# Fitting an antibody to a Lactobacillales acyltransferase

Our target was an acyltransferase from Lactobacillales, possibly a single domain of it. The site consisted mostly of loops, with a few strand residues, and it mixed aromatic and aliphatic side chains with polar groups.

The target sequence: MLVEKSGKVIIGNRVFFNNFCSINAMLSVTIDDDCIFGENVKIYDHNHCYQDRSQSISKQGFSTAAIQIGRNCWIGSQVTILKGVTIGDNSIIGAGVVVYQDVPENSIILSNGEIRKYG

The starting antibody Fv: VH: EVQLVQSGAEVKKPGASVKVSCKASGYTFDLYTFHWVRQAPGQGLEWIGGISLLFGYRVYRRKFQGRVTMTADTSTSTVYMELSSLRSEDTAVYYCARYDLLEKEEVWGQGTLVTVSS VL: DVQVTQSPSSLSASVGDRVTITCRSSQSPPKRIFLLGLSWYLHKPGKAPQLLIYEVSKRASGVPDRFSGSGSGTDFTLTISSLQPEDFATYYCMQSDFFRLTFGQGTKVEIK

Predicted starting complex, target first:
Amino acid sequence: MLVEKSGKVIIGNRVFFNNFCSINAMLSVTIDDDCIFGENVKIYDHNHCYQDRSQSISKQGFSTAAIQIGRNCWIGSQVTILKGVTIGDNSIIGAGVVVYQDVPENSIILSNGEIRKYG
Amino acid sequence: EVQLVQSGAEVKKPGASVKVSCKASGYTFDLYTFHWVRQAPGQGLEWIGGISLLFGYRVYRRKFQGRVTMTADTSTSTVYMELSSLRSEDTAVYYCARYDLLEKEEVWGQGTLVTVSS
Amino acid sequence: DVQVTQSPSSLSASVGDRVTITCRSSQSPPKRIFLLGLSWYLHKPGKAPQLLIYEVSKRASGVPDRFSGSGSGTDFTLTISSLQPEDFATYYCMQSDFFRLTFGQGTKVEIK
Repeated sequence: MLVEKSGKVIIGNRVFFNNFCSINAMLSVTIDDDCIFGENVKIYDHNHCYQDRSQSISKQGFSTAAIQIGRNCWIGSQVTILKGVTIGDNSIIGAGVVVYQDVPENSIILSNGEIRKYG
Repeated sequence: EVQLVQSGAEVKKPGASVKVSCKASGYTFDLYTFHWVRQAPGQGLEWIGGISLLFGYRVYRRKFQGRVTMTADTSTSTVYMELSSLRSEDTAVYYCARYDLLEKEEVWGQGTLVTVSS
Repeated sequence: DVQVTQSPSSLSASVGDRVTITCRSSQSPPKRIFLLGLSWYLHKPGKAPQLLIYEVSKRASGVPDRFSGSGSGTDFTLTISSLQPEDFATYYCMQSDFFRLTFGQGTKVEIK
């Protein structure tokens, strides 16, 4: 697992990362206890700014928003978690999902994007 | 009632391959994890590997790495285990099992006898 | 790899006896809401394995109260408080570890 940061990364106890995961933090990424991450999960709390068309994207800096992942979450393989997302406790993210909105606690996001509550 | 129905018994020669099917009745197929477990004559239970569409994994016991392939067909609610380069010690009853992570329930198929003999 | 060892490998007992089977794992089972954890199975010839206990001590649906599980760390126990004729079987502990399962070698229980 790769962790590249200019920001803060806090990882709780008993968190498992499978192969090829990366965390790229410019502001803050917090992962609570007992989470499981599949292969090739990508976490970005930032994105390039691109609004000034007179400059290259590389020169415009970054927009950041903190990411928080609750306890007992299971993140499927090939999931991408984008800036500003909060994932509630006991939630499951199906393989291949791009998470760009908050996920309530006790929820499953299926690979097709459908959200189901459980428990 | 949920049931797992496996394909019928097979007789194979050493060096061949066998593909065992496991058809799940019921719905929400992609919420399950399936495992394959075998028992050779006079031996204990042996885990072969597992597949989960929800979590996006296929994992095989190291002993079988390179000889086993597990696949799923969501349109028919069927999982498959293919074992290649068969040897006499692969003679066993092969079971599929489905684990429901939400209900904490487990269902087993009836078993498939695979006999490897010359 | 996780290794799971049972003791004894076989035993003989009478109907009504209290039977204890032990299981030792090379690594403490992870505690996860979505895993079976340390589990116990019953297996009779010609039938599929049957889950008895999951998450160390939780009884699976339909399993009689005479079956109980206990333990912590790397040492675990299945207890049959009063052995019945239908309990003649081979018993397996199994550790579920993220994506892998590991069975013990089994304990054959024979009724005298």

Every structure and outcome here came from a structural model, so treat them as plausible predictions that nobody has verified. Numbering runs sequentially along each chain. I will label antibody residues heavy or light; unlabelled residues belong to the target.

## Around I92 and W74

The first trial paired heavy L54→Y with heavy L101→I. Heavy L54 had rested against I92 and shared a backbone hydrogen bond with A95, while heavy L101 only grazed I92. For binding to the target, the pair was predicted to be detrimental. The model could not place this variant reliably, and we cannot blame either edit alone.

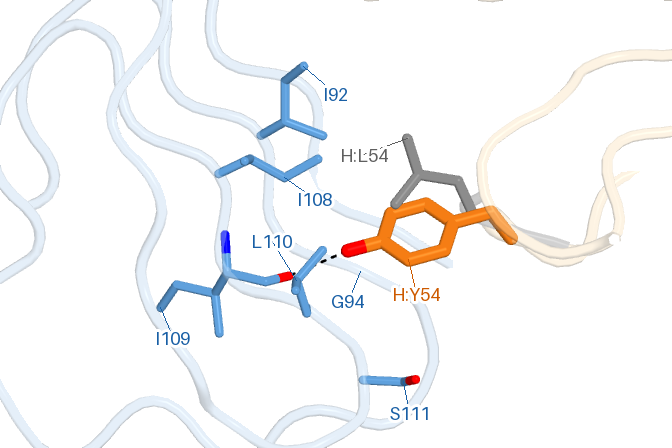
Heavy L54→Y, with the old side chain in gray, the new one in orange, and target residues including I92, I108 and L110 in blue. Here and below, any dashes link polar atoms that lie close in one sampled model; the text goes by what most predictions agree on, which may be fewer bonds.

Next came heavy F55→Y with light F34→I. Both phenylalanines had lain against W74 and I92; heavy F55 also hydrogen-bonded to S77 through its backbone, and light F34 reached Y118. Carrying these edits, the modelled complex appeared far less stable than the running best. No dependable structure emerged, though both edits plausibly disturbed the same hydrophobic patch.

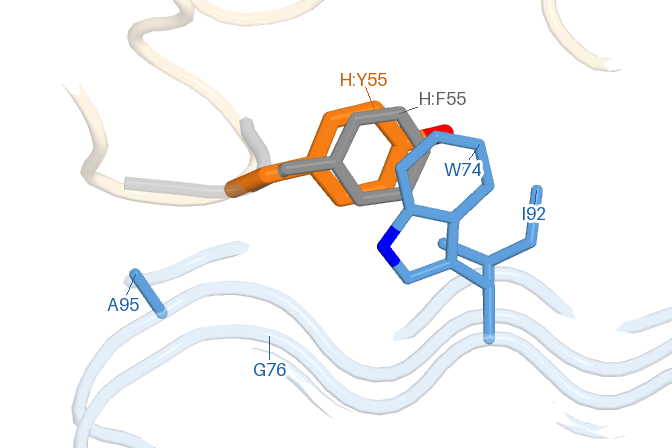
Heavy F55→Y beside W74, G76, I92 and A95.

The third trial made only light F34→L, replacing the ring that touched W74, I92 and Y118. In this variant, the predicted interaction was weakened. Its contacts were uncertain, but since leucine is also hydrophobic, I suspect the ring's breadth and flatness mattered.

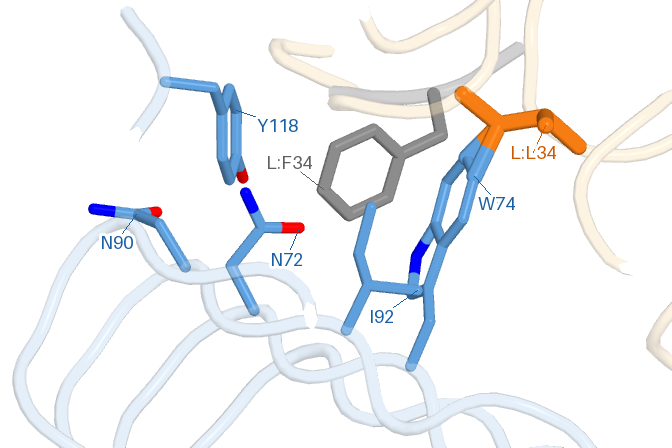
Light F34→L among N72, W74, N90, I92 and Y118.

## The loops at D34 and S111

The fourth trial combined light R32→I and light I33→Q. The arginine had hydrogen-bonded to the backbones of R14 and D34, formed a salt bridge with D34 and touched I36, although it sat near R14's positive charge. The isoleucine had leaned on N90. For this binder, computed association was disfavored relative to the running best. Its placement was unclear; losing the arginine's polar bonds was one possible cost.

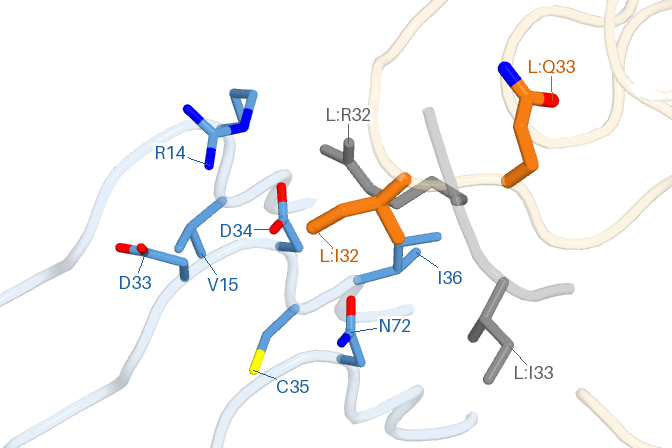
Light R32→I and light I33→Q, overlaid on the earlier design's pose, near R14, D34, I36 and N72.

Then came heavy D30→E, where the aspartate had made no lasting contact. The edit rendered the binder more potent in the prediction. Glutamate touched L110 and S111 and hydrogen-bonded to both the backbone and side chain of S111, presumably because its extra methylene gave it the reach. This edit was carried forward.

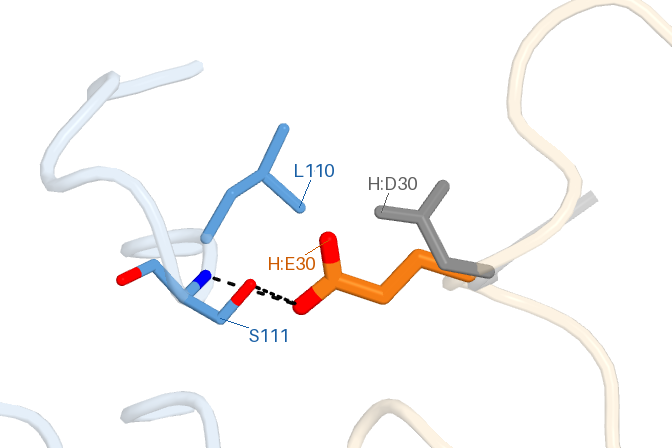
Heavy D30→E beside L110 and S111.

The sixth trial took light R32→I alone. In the running best, that arginine bonded to R14's backbone and lay against R14, D34 and I36. For predicted binding, the edit was strongly detrimental. There was no trustworthy pose, but an isoleucine side chain cannot hydrogen-bond, which probably suited this stretch of target backbone poorly.

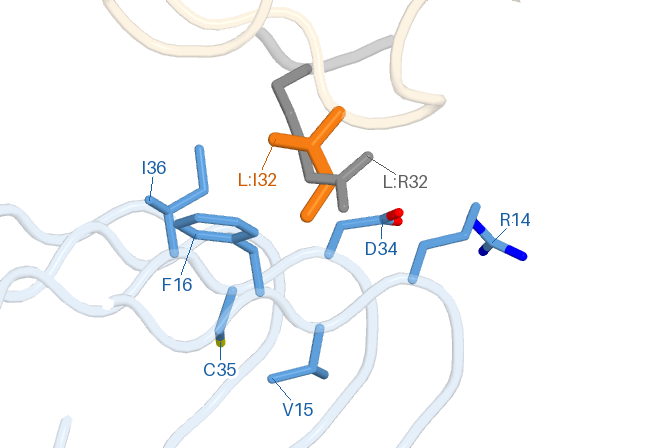
Light R32→I, overlaid on the earlier design's pose, near R14, D34 and I36.

## Around S77 and N72

The seventh trial joined heavy G56→S to light I33→T. The glycine's backbone had bonded to S77, while the isoleucine now just brushed N72 and N90. With both edits, the computed complex appeared much less stable than the running best, and its geometry was unresolved. Glycine permits backbone turns that serine resists, but that explanation remained a guess, since the edits came together.

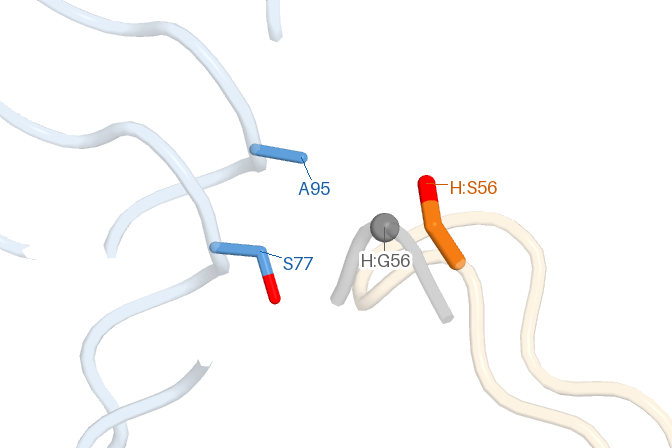
Heavy G56→S near S77 and A95.

Now consider heavy F55→H, changing the ring that lay on W74 and I92, at a residue whose backbone held S77. In this variant, the modelled interaction was greatly weakened. No reliable contacts could be read; perhaps the polar imidazole was a poor partner for that greasy surface.

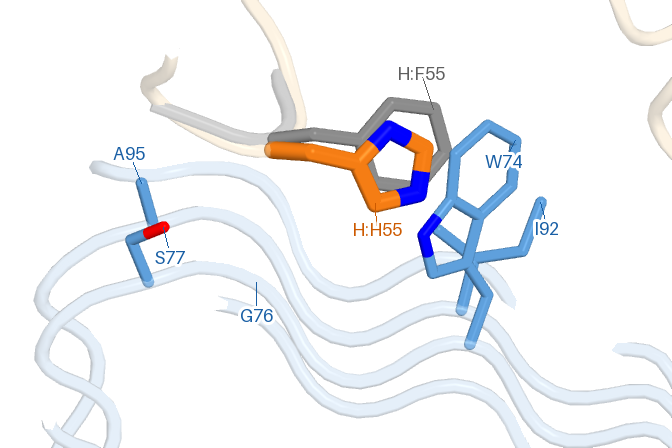
Heavy F55→H with W74, S77, I92 and A95.

The ninth trial replaced the same ring on W74 and I92 through heavy F55→L. Predicted association was strongly favored over the running best. Leucine kept the W74 contact and the backbone bonds to S77, but no longer packed against I92. Those contacts alone did not explain the gain; a compact nonpolar side chain may simply have fitted more comfortably than a ring. Heavy L55 was carried forward alongside heavy E30.

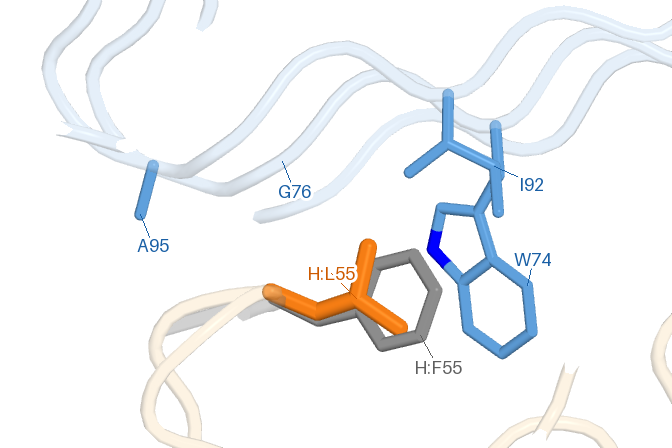
Heavy F55→L with W74, G76, I92 and A95.

The tenth trial combined light R32→N and light I33→E. The arginine had bonded to the backbones of R14 and D34 and touched I36; the isoleucine had rested on N72 and N90. Together, the edits were predicted to make the binder more potent.

Light N32 bonded to the backbones of D34 and C73 while still touching I36, and light E33 lay against N72, bonding to it through its own backbone. Elsewhere, heavy L54 gained contact with L110, light K31 with R14, and light F34 with N90. A short amide plausibly matched the target backbone well, though this trial could not divide the credit. Both edits were kept.

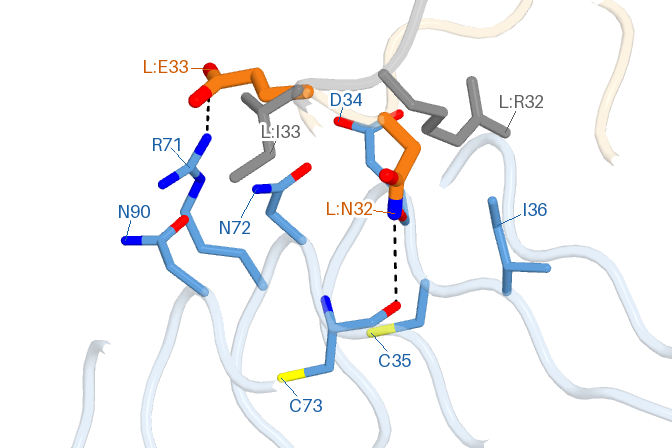
Light R32→N and light I33→E among D34, I36, N72, C73 and N90.

## The W74 patch and its surroundings

The eleventh trial was light F34→V, where the ring now spanned W74, N90, I92 and Y118. Carrying valine, the modelled complex appeared far less stable than the running best. Valine reached only W74 and I92. Despite some new contacts elsewhere, heavy L55 lost a bond to S77, heavy L101 left I92, and light N32 lost its bond to C73. The ring seemed to help seat both chains.

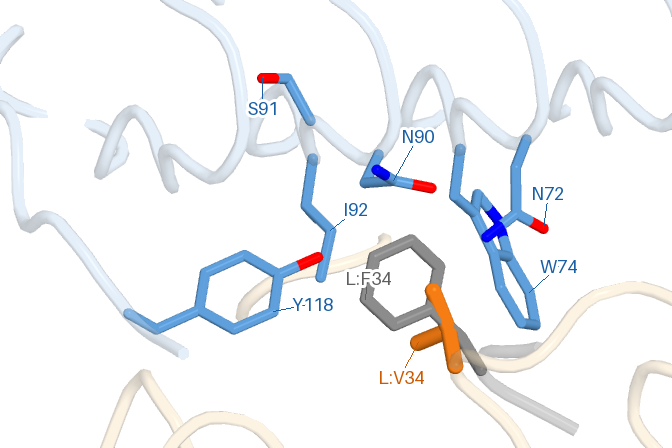
Light F34→V among W74, N90, I92 and Y118.

Next, heavy E30→D shortened the side chain that bonded to S111. In this variant, the predicted interaction was essentially preserved. Aspartate made no steady contact, and heavy L54 lost touch with L110. So the S111 bonds apparently mattered less in this later design, for reasons the contacts did not reveal. The running best kept heavy E30.

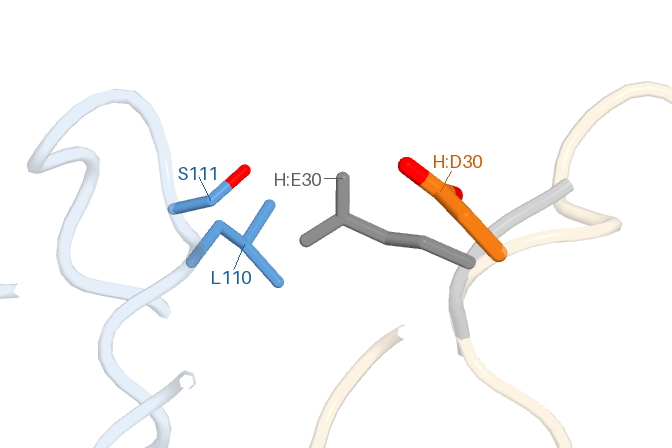
Heavy E30→D beside L110 and S111.

The thirteenth trial, light N32→R, replaced the amide that touched I36 and bonded to the backbones of D34 and C73. Computed association was heavily disfavored relative to the running best. Arginine touched D34 and bonded to N72, but both backbone bonds vanished, light E33 lost its hold on N72, and light K31 left R14. This isolated asparagine's value, at least beside light E33; the longer side chain probably displaced its neighbors.

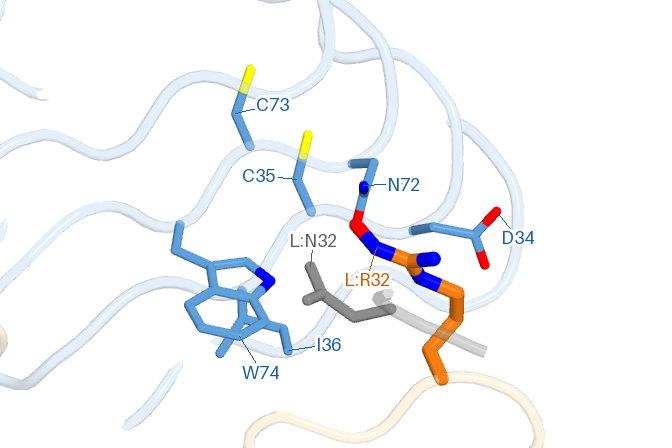
Light N32→R near D34, I36, N72 and C73.

Then came heavy L53→I, at a leucine that only skimmed A95. For binding, the edit was predicted to be about neutral. Isoleucine skimmed A95 too, and heavy L54 picked up G94. Such a marginal position probably had little to distinguish the two isomers, and the leucine stayed.

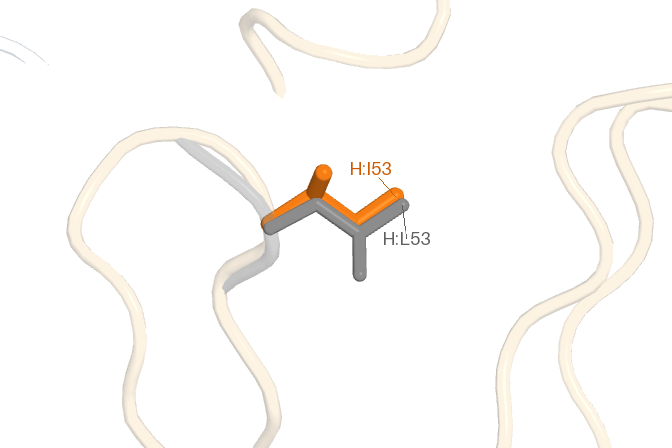
Heavy L53→I, with no target residue close enough to be drawn.

## Around I36 and N72

The fifteenth trial paired light E33→I with light F98→N. The glutamate had touched N72 and bonded to it through its backbone; the phenylalanine had covered F16 and I36. In the model, these edits left the binder about as potent as before. Light I33 kept the hold on N72 and added N90, while light N98 still met F16 and I36. Preserved contacts may explain the tie, although opposing effects could have cancelled. Neither edit was kept.

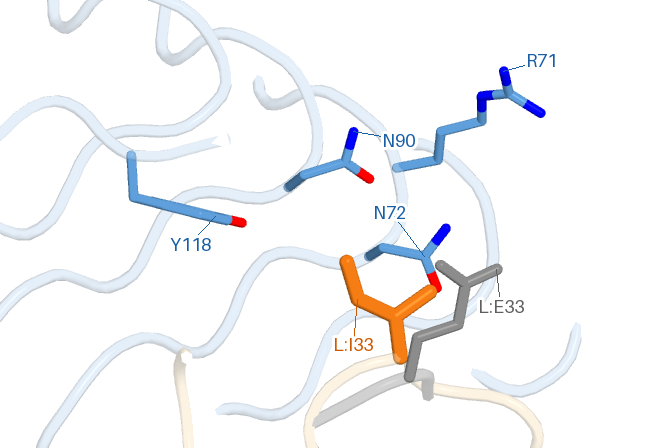
Light E33→I near R71, N72, N90 and Y118.

The sixteenth trial made light N32→V, again replacing the amide that lay on I36 and bonded to D34 and C73. For predicted binding, this was strongly detrimental. Valine retained I36 but made neither hydrogen bond. Light L35 and light F99 lost I36 and light K31 lost R14, although light F34 and heavy L54 gained contacts. Valine is close to asparagine in size, so the missing polar group was the likely cause.

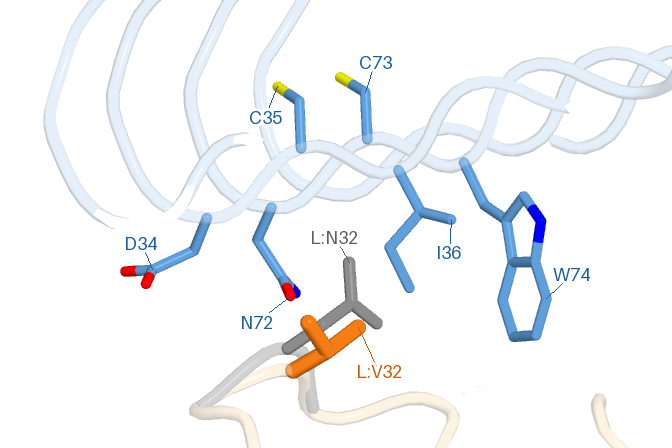
Light N32→V near D34, I36, N72 and C73.

## The whole interface

The overall best came from the tenth trial, carrying heavy D30→E, heavy F55→L, light R32→N and light I33→E. It was predicted to bind far better than the start, with a confidently modelled interface.

Its sequence: VH: EVQLVQSGAEVKKPGASVKVSCKASGYTFELYTFHWVRQAPGQGLEWIGGISLLLGYRVYRRKFQGRVTMTADTSTSTVYMELSSLRSEDTAVYYCARYDLLEKEEVWGQGTLVTVSS VL: DVQVTQSPSSLSASVGDRVTITCRSSQSPPKNEFLLGLSWYLHKPGKAPQLLIYEVSKRASGVPDRFSGSGSGTDFTLTISSLQPEDFATYYCMQSDFFRLTFGQGTKVEIK

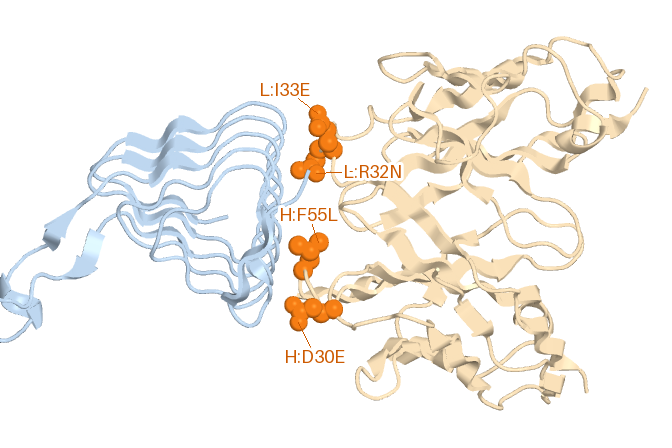
The whole final complex, with the target in pale blue, the binder in pale orange, and side chains that differ from the start as orange spheres.

So what did this target want? The predictions favored a broad aromatic ring at light 34, over W74, I92 and Y118; a compact nonpolar leucine at heavy 55, against W74; and a short hydrogen-bonding amide at light 32, facing the backbones of D34 and C73.

They also supported keeping leucine at heavy 54 and glycine at heavy 56, with their backbone bonds to A95 and S77, though that evidence came only from paired edits. Glutamate at heavy 30 helped in one setting and made little difference in another. Heavy 53 tolerated isoleucine, and light 33 and light 98 tolerated a joint change.

The predictions argued against smaller aliphatic residues at light 34, histidine and possibly tyrosine at heavy 55, and either a branched hydrophobic residue or a return to arginine at light 32.